A tryptophan set in a loop, the only one in the binding site, marks the surface addressed here on the bacterial UPF0301 protein DBW60_04635. The binder is a nanobody, numbered sequentially along its chain. All structures and changes in binding are computed predictions, unconfirmed by measurement.

Target sequence: MKNLTNQIIIAMPHMQDDRFKKSVVLIFEHNMNGATGLIINKEIEKNISSKIINNLNENNDLEINSQIPMYFGGPLASERGLILHNSKGLAKDSIKIANELFLSSHINSIVKAEYMDKCNYKFMLGYAGWSSKQLDSEIENGDWIMQEAYSDFIFNKSGKQMWELAISSLGIEISDISTQGGIS

Starting nanobody: EVQLVESGGGVVQPGGSLRLSCAASGFPIQLYEMYWYRQAAGIERELIASIDTFGITSYVDSVKGRFTISRDNSENTMYLQMNSLRAEDTGLYYCARLRFDTRSPNGEYPYWGQGTLVTVSS

Backbone model:
């Protein structure tokens, strides 16, 4: 079994599951019992994210800017969050994923990140999960393509650009697929 | 491999205190919501406390004010501080991490520890 921990997986263009169409997913756990990941390229609608941030501020005495973007990490546990970021010193309990790429659960990190020079971050809500061998089977069926997780790629591309760039680097023409998909 | 090992159980008189530990290995506990369950003889396991990724805690009514869940991320360990123990708190205590499949959103796939026995008796 190939271990996909700390890798990204990219949904193939003919992915049928609406929750994963055109998604890029960071896998942060992959073992014999299953896998866990974060969709990293799907921004939550501004009006919805503003309401969520306002509730977090009220419930936790925080001053998070309500205009920051939030990301849909997946449909499971949608009210629980993680922070993907590139600053080693942002939170003492950060888990290193790759060079300049960390996960933190410390909500105060968002407030700190707004005041730190050269700190990039994504505030993620929810996660995606796979039962035992399910992700492995999906890889074997050609539903996903694997890629190394690079901090610059993750933080410097828009969500649509992220998926499109990953797919085009494999020689797959997105316009051809969209035309054929329109026939169905 | 994901493992959870509970410890700290024992025999205590009513009104006493115990601190349970749940040592986790194979994953960083701060990335997951964690739970304490208990099981009395002849009864199904019941959820009694939870702590989410942000550290926000929740309790069932029967333990509120007496039990405190916490975690130490540097030790990868979750705790349950139990005060003012009562006879009805007797049981086998489990820590758990729940796991879900996005394709089966109602499914829970918990990782359980072996449990630690708490006996409250005079």
């Amino acid at each position: 079994m190939k271990n996909l921990t700390n890798q990204i997986i990219i949904a193939m263009p003919h992915m049928q599951d609406d929750r994963f169409k055109k998604s890029v997913v960071l896998i942060f756990e992959h073992n014999m019992n299953g896998a866990t990941g974060l969709i990293i390229n799907k921004e939550i609608e501004k009006n919805i994210s503003s309401k969520i941030i306002n509730n977090l501020n009220e419930n936790n005495d925080l001053e998070i800017n309500s205009q920051i973007p939030m990301y849909f990490g997946g449909p499971l546990a949608s009210e629980r969050g993680l922070i993907l970021h590139n600053s080693k010193g942002l939170a003492k309990d950060s888990i290193k994923i790759a060079n300049e790429l960390f996960l933190s659960s410390h909500i105060n990190s968002i407030v700190k990140a707004e005041y730190m020079d050269k700190c990039n971050y994504k505030f993620m809500l929810g996660y995606a999960g796979w039962s035992s061998k399910q992700l492995d089977s999906e890889i074997e069926n050609g539903d996903w393509i694997m890629q190394e997780a690079y901090s610059d790629f993750i933080f410097n591309k828009s969500g649509k650009q992220m998926w499109e760039l990953a797919i085009s680097s494999l020689g797959i023409e997105i316009s051809d697929i969209s035309t054929q998909g329109g026939i169905s | 491999e994901v493992q959870l090992v509970e410890s700290g159980g024992g025999v205590v008189q009513p009104g006493g205190s115990l601190r349970l530990s749940c040592a986790a290995s194979g994953f960083p506990i701060q990335l997951y919501e964690m739970y304490w369950y208990r099981q009395a003889a002849g009864i199904e396991r019941e959820l009694i406390a939870s702590i989410d990724t942000f550290g926000i805690t929740s309790y069932v009514d029967s333990v509120k004010g007496r039990f405190t869940i916490s975690r130490d991320n540097s030790e990868n360990t979750m705790y349950l501080q139990m005060n003012s123990l009562r006879a009805e708190d007797t049981g086998l205590y489990y820590c758990a991490r729940l796991r879900f499949d996005t394709r089966s959103p109602n499914g829970e796939y918990p990782y359980w520890g072996q449990g630690t026995l708490v006996t409250v008796s005079s």

In the starting model, the binder's CDR3 reaches this tryptophan, W130, and the target's nearby loops. CDR1 lies across target strands bearing F28, I95 and L103, while CDR2 meets target G81, I107 and F123. Each variant is built from and compared with the working design, the best so far.

## Variant 1: F54W/T102H

F54W/T102H is predicted to strengthen binding and becomes the working design. In CDR2, tryptophan keeps the phenylalanine's contacts with target G81, I107 and F123, extends to L56 and L125, and hydrogen bonds to the G81 backbone. In CDR3, histidine preserves the threonine's hydrogen bonds to target R19 and G129 and adds packing against L76 and W130, although binder D101 loses its own W130 contact. Both replacements combine more surface with a polar group, and either may account for the gain.

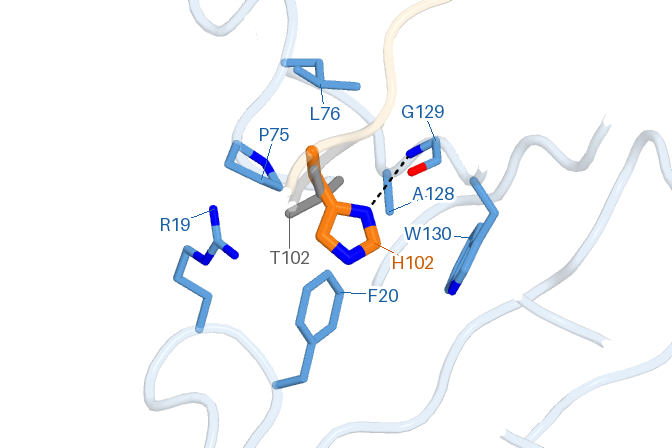
T102H, with the old side chain in gray, the new in orange, and target residues including R19, L76, G129 and W130 in blue. Throughout, dashed lines are the polar contacts of just the one model drawn; some don't hold up in repeat predictions, and the text doesn't count them.

## Variant 2: L31F/H102F

L31F/H102F underperforms severely in silico. No reliable pose emerges, so any explanation rests on the earlier contacts. A ring at binder position 31 may crowd the leucine's niche among target F28, L82, I95 and L103, while phenylalanine at 102 cannot reproduce the histidine's side-chain hydrogen bond to target G129.

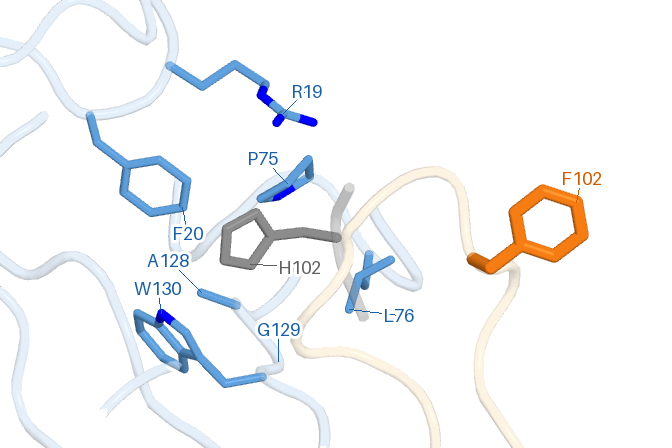
H102F, superimposed on the earlier pose, near target F20, P75, G129 and W130.

## Variant 3: Y32F/S58K/F100P

Y32F/S58K/F100P outperforms the working design in silico, and all three replacements are carried forward. In CDR1, F32 gives up the tyrosine's hydrogen bonds to target E29 and T36 but rests against both, as well as F28. In CDR2, K58 brings a like charge near target R80, and in CDR3, P100 only grazes target L76, where phenylalanine had packed. These contacts do not explain the improvement.

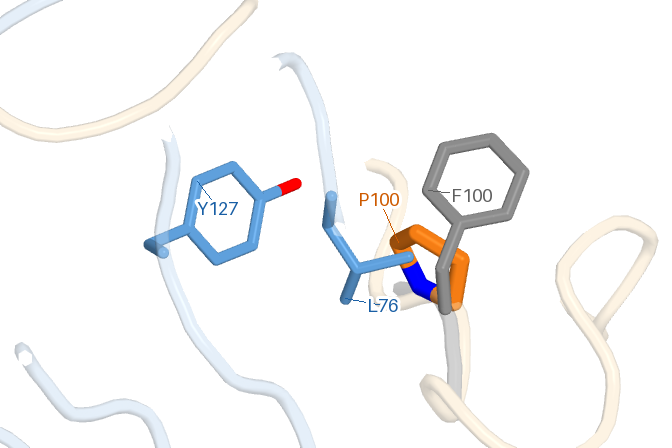
F100P beside target L76 and Y127.

## Variant 4: W54S/R103N

W54S/R103N is predicted to weaken binding. Serine is too small to span the tryptophan's footprint, which includes target L56, I107, F123 and L125, and the hydrogen bond to G81 disappears. In CDR3, N103 exchanges packing on target Q134 for a hydrogen bond to R19. The vacated hydrophobic surface is a plausible cause, though the two replacements are not separated.

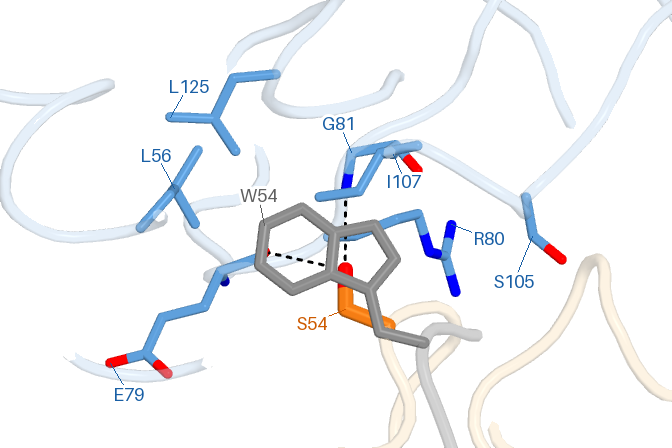
W54S among target L56, R80, G81, I107 and L125.

## Variant 5: F27N/P28L

The CDR1 pair F27N/P28L underperforms by a wide margin in silico. Binder position 27 makes only glancing contact before and after, and L28 keeps the proline's packing on target I95 while adding E29. The contacts offer no explanation, but removing an aromatic residue and a rigid proline together may disturb the loop's shape.

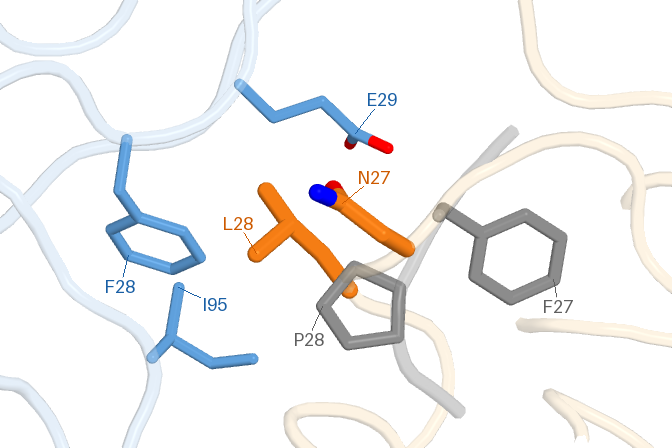
F27N/P28L next to target F28, E29 and I95.

## Variant 6: T53N/R97Y/H102L

Binding is predicted to weaken with T53N/R97Y/H102L. In CDR2, N53 leaves target L82 and forms hydrogen bonds to G81 and Y127. In CDR3, Y97 trades a salt bridge with target E29 for hydrogen bonds to E29 and N33. Binder L102 retains only packing on target F20 and L76, losing all the histidine's hydrogen bonds. The new polar contacts apparently fail to repay these losses.

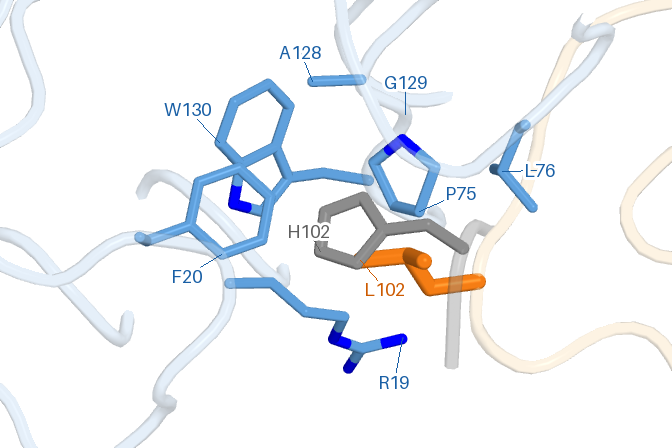
H102L with target R19, F20, L76, G129 and W130.

## Variant 7: W54F/R99T/R103G

W54F/R99T/R103G underperforms in silico. Restoring phenylalanine shrinks the contact of position 54 to target G81, I107 and F123, without a hydrogen bond. In CDR3, the short T99 loses the arginine's hydrogen bond to the backbone of target N33, and G103 has no side chain to lay against target Q134. Any of these losses could contribute.

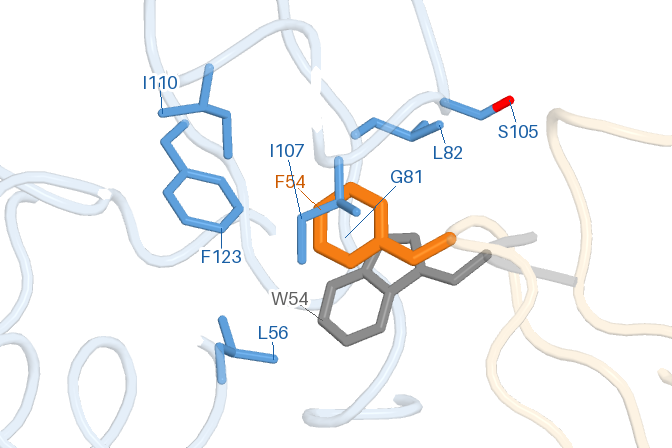
W54F among target L56, G81, I107 and F123.

## Variant 8: R99T/R103G

R99T/R103G is predicted to weaken binding, even with binder W54 intact. The hydrogen bond to target N33 and the packing on N33, G34 and Q134 are again lost, and a new salt bridge between binder E33 and target R80 apparently does not compensate. Removing the two arginines is therefore enough to incur a penalty.

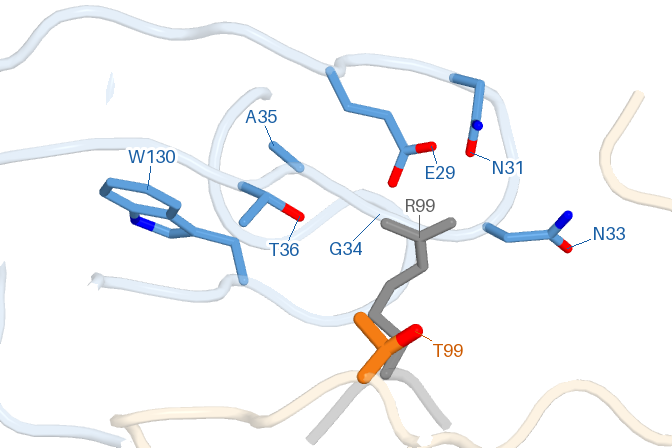
R99T near target N33, G34 and T36.

## Variant 9: D52A/W54V/P100V

With D52A/W54V/P100V, binding is predicted to weaken sharply. Alanine removes the salt bridge from binder D52 to target R80, and V54 keeps only target I107 from the tryptophan's broad footprint. Binder V100 gains packing on target L76 and Y127, and salt bridges form elsewhere, which suggests that the CDR2 losses dominate.

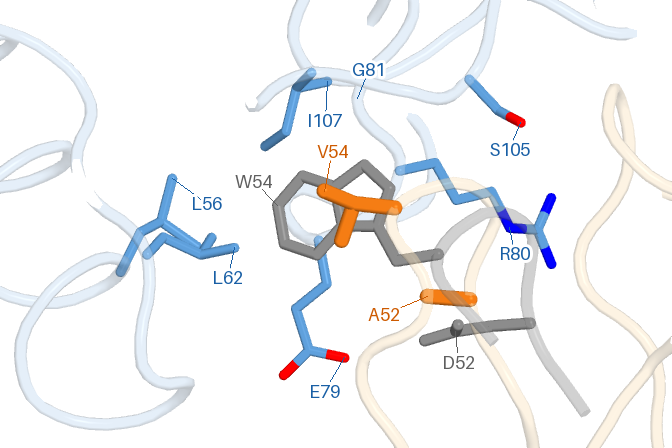
D52A/W54V beside target L56, E79, R80 and I107.

## Variant 10: F27Y/R99T

In silico, F27Y/R99T underperforms the working design. Tyrosine brushes target E29 just as phenylalanine did, whereas T99 loses target N33 and G34 and finds no lasting partner. Every variant containing R99T has fallen behind, which implicates the shortened side chain without isolating it.

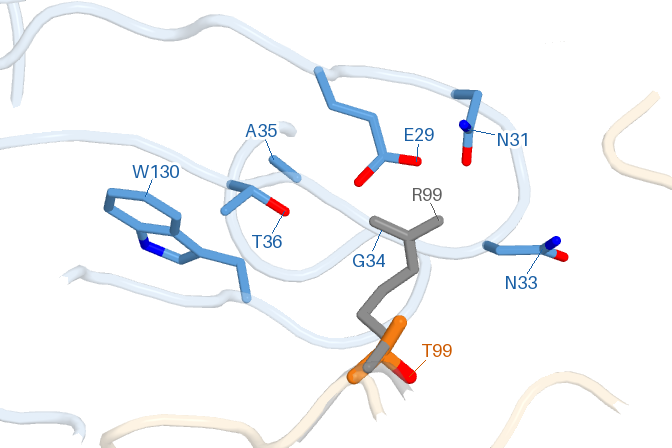
R99T with target E29, N33, G34 and T36.

## Variant 11: Q30G/R99D

Q30G/R99D is predicted to weaken binding greatly, and the nanobody cannot be placed with confidence. Glycine lacks the side chain with which binder Q30 bonded to the backbone of target D93 and leaned on I95. Aspartate shortens position 99 and reverses its charge, possibly forfeiting target N33 and repelling nearby E29.

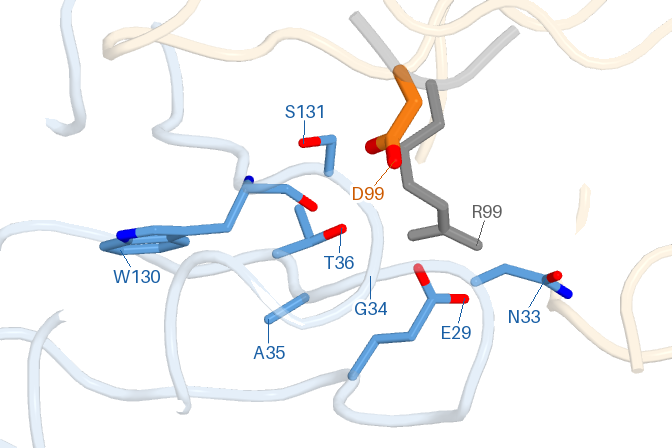
R99D near target E29, N33 and G34.

## Variant 12: T53L/R99K

T53L/R99K is predicted to strengthen binding, and both replacements enter the working design. Binder L53 keeps its backbone hydrogen bond to target S105 and widens its packing from L82 to R80 and S105. Binder K99 loses target G34 but, unlike threonine, preserves the hydrogen bond to the N33 backbone. The leucine's added packing may supply the gain, although the lysine could share in it.

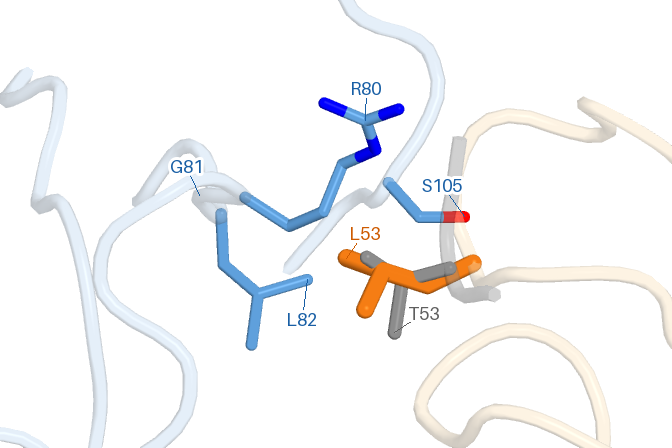
T53L against target R80, G81, L82 and S105.

## Variant 13: I56D/H102L/E108F

I56D/H102L/E108F underperforms heavily in silico and yields no dependable model of the complex. Binder I56 and E108 had only skimmed the target, whereas H102 was closely engaged with target G129, W130 and their neighbours. Losing the histidine is the readiest explanation, consistent with variant 6, but the two charge changes may also matter.

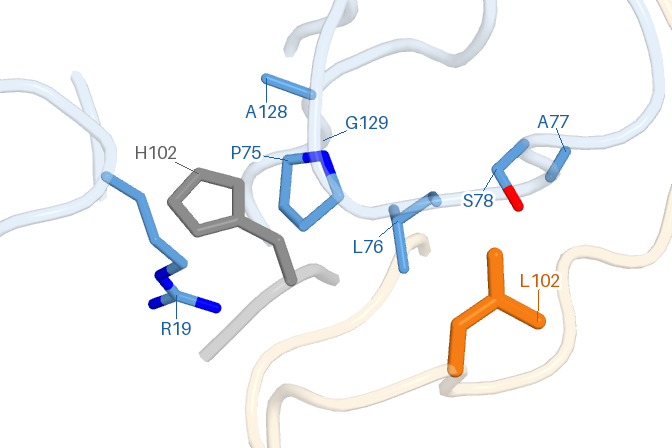
H102L, overlaid on the earlier pose, near target R19, P75, L76 and G129.

## Variant 14: W54F/H102A/R103G

Binding is predicted to weaken drastically with W54F/H102A/R103G, and the pose is left uncertain. The new side chains cannot supply the tryptophan's hydrogen bond to target G81, the histidine's ring contacts around target W130, or the salt bridge that R103 now makes with target E138. CDR2 and CDR3 probably lose their hold together.

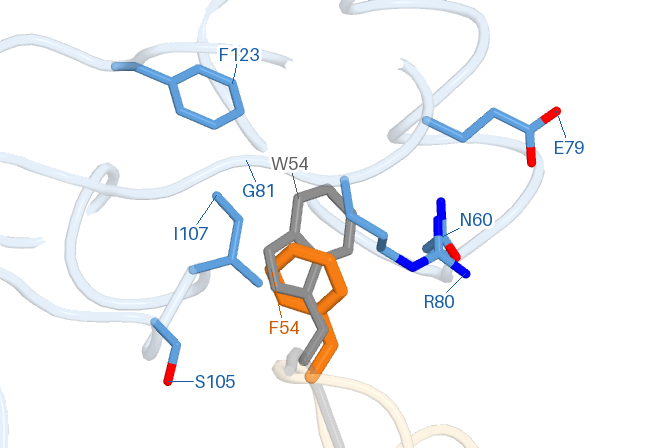
W54F, placed on the earlier pose, among target N60, G81, I107 and F123.

## Variant 15: I56V/R97K/H102Y

I56V/R97K/H102Y greatly underperforms in silico, with no trustworthy pose to inspect. Valine trims a peripheral CDR2 residue, and lysine keeps the charge of binder R97, though perhaps not its salt-bridge geometry with target E29. Tyrosine at 102 may be too long to bond to target G129 as histidine does.

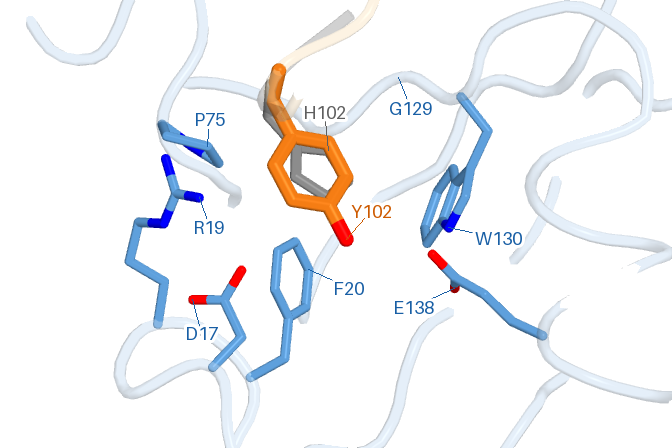
H102Y with target R19, F20, P75, G129 and W130.

## The resulting design

The best design is variant 12, which carries Y32F/T53L/F54W/S58K/R99K/F100P/T102H and far outperforms the starting nanobody in silico. Its interface is predicted with moderate confidence.

Final sequence: EVQLVESGGGVVQPGGSLRLSCAASGFPIQLFEMYWYRQAAGIERELIASIDLWGITKYVDSVKGRFTISRDNSENTMYLQMNSLRAEDTGLYYCARLKPDHRSPNGEYPYWGQGTLVTVSS

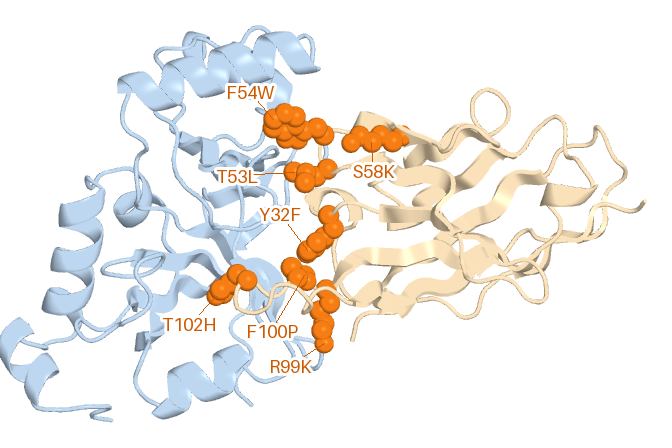
The final complex, with the target in pale blue, the binder in pale orange, and side chains that differ from the start as orange spheres.

The predictions favor a binder with two anchors that each pair ring packing with a hydrogen bond to the target backbone: tryptophan at 54, facing target G81, I107 and F123, and histidine at 102, facing target G129 and W130. Because replacements always came in groups, these individual roles remain inferences.

Around the anchors, the favored design places hydrophobic L31, F32 and L53 on the target's strands, with Q30 bonded to target D93. Binder D52, R97 and R103 complement the charges of target R80, E29 and E138, respectively, and a long basic side chain at 99 reaches the backbone of target N33. The predictions disfavor variants that shrink position 54, shorten 99, exchange H102 for an aliphatic residue or a larger ring, or replace the binder's F27 and P28 together.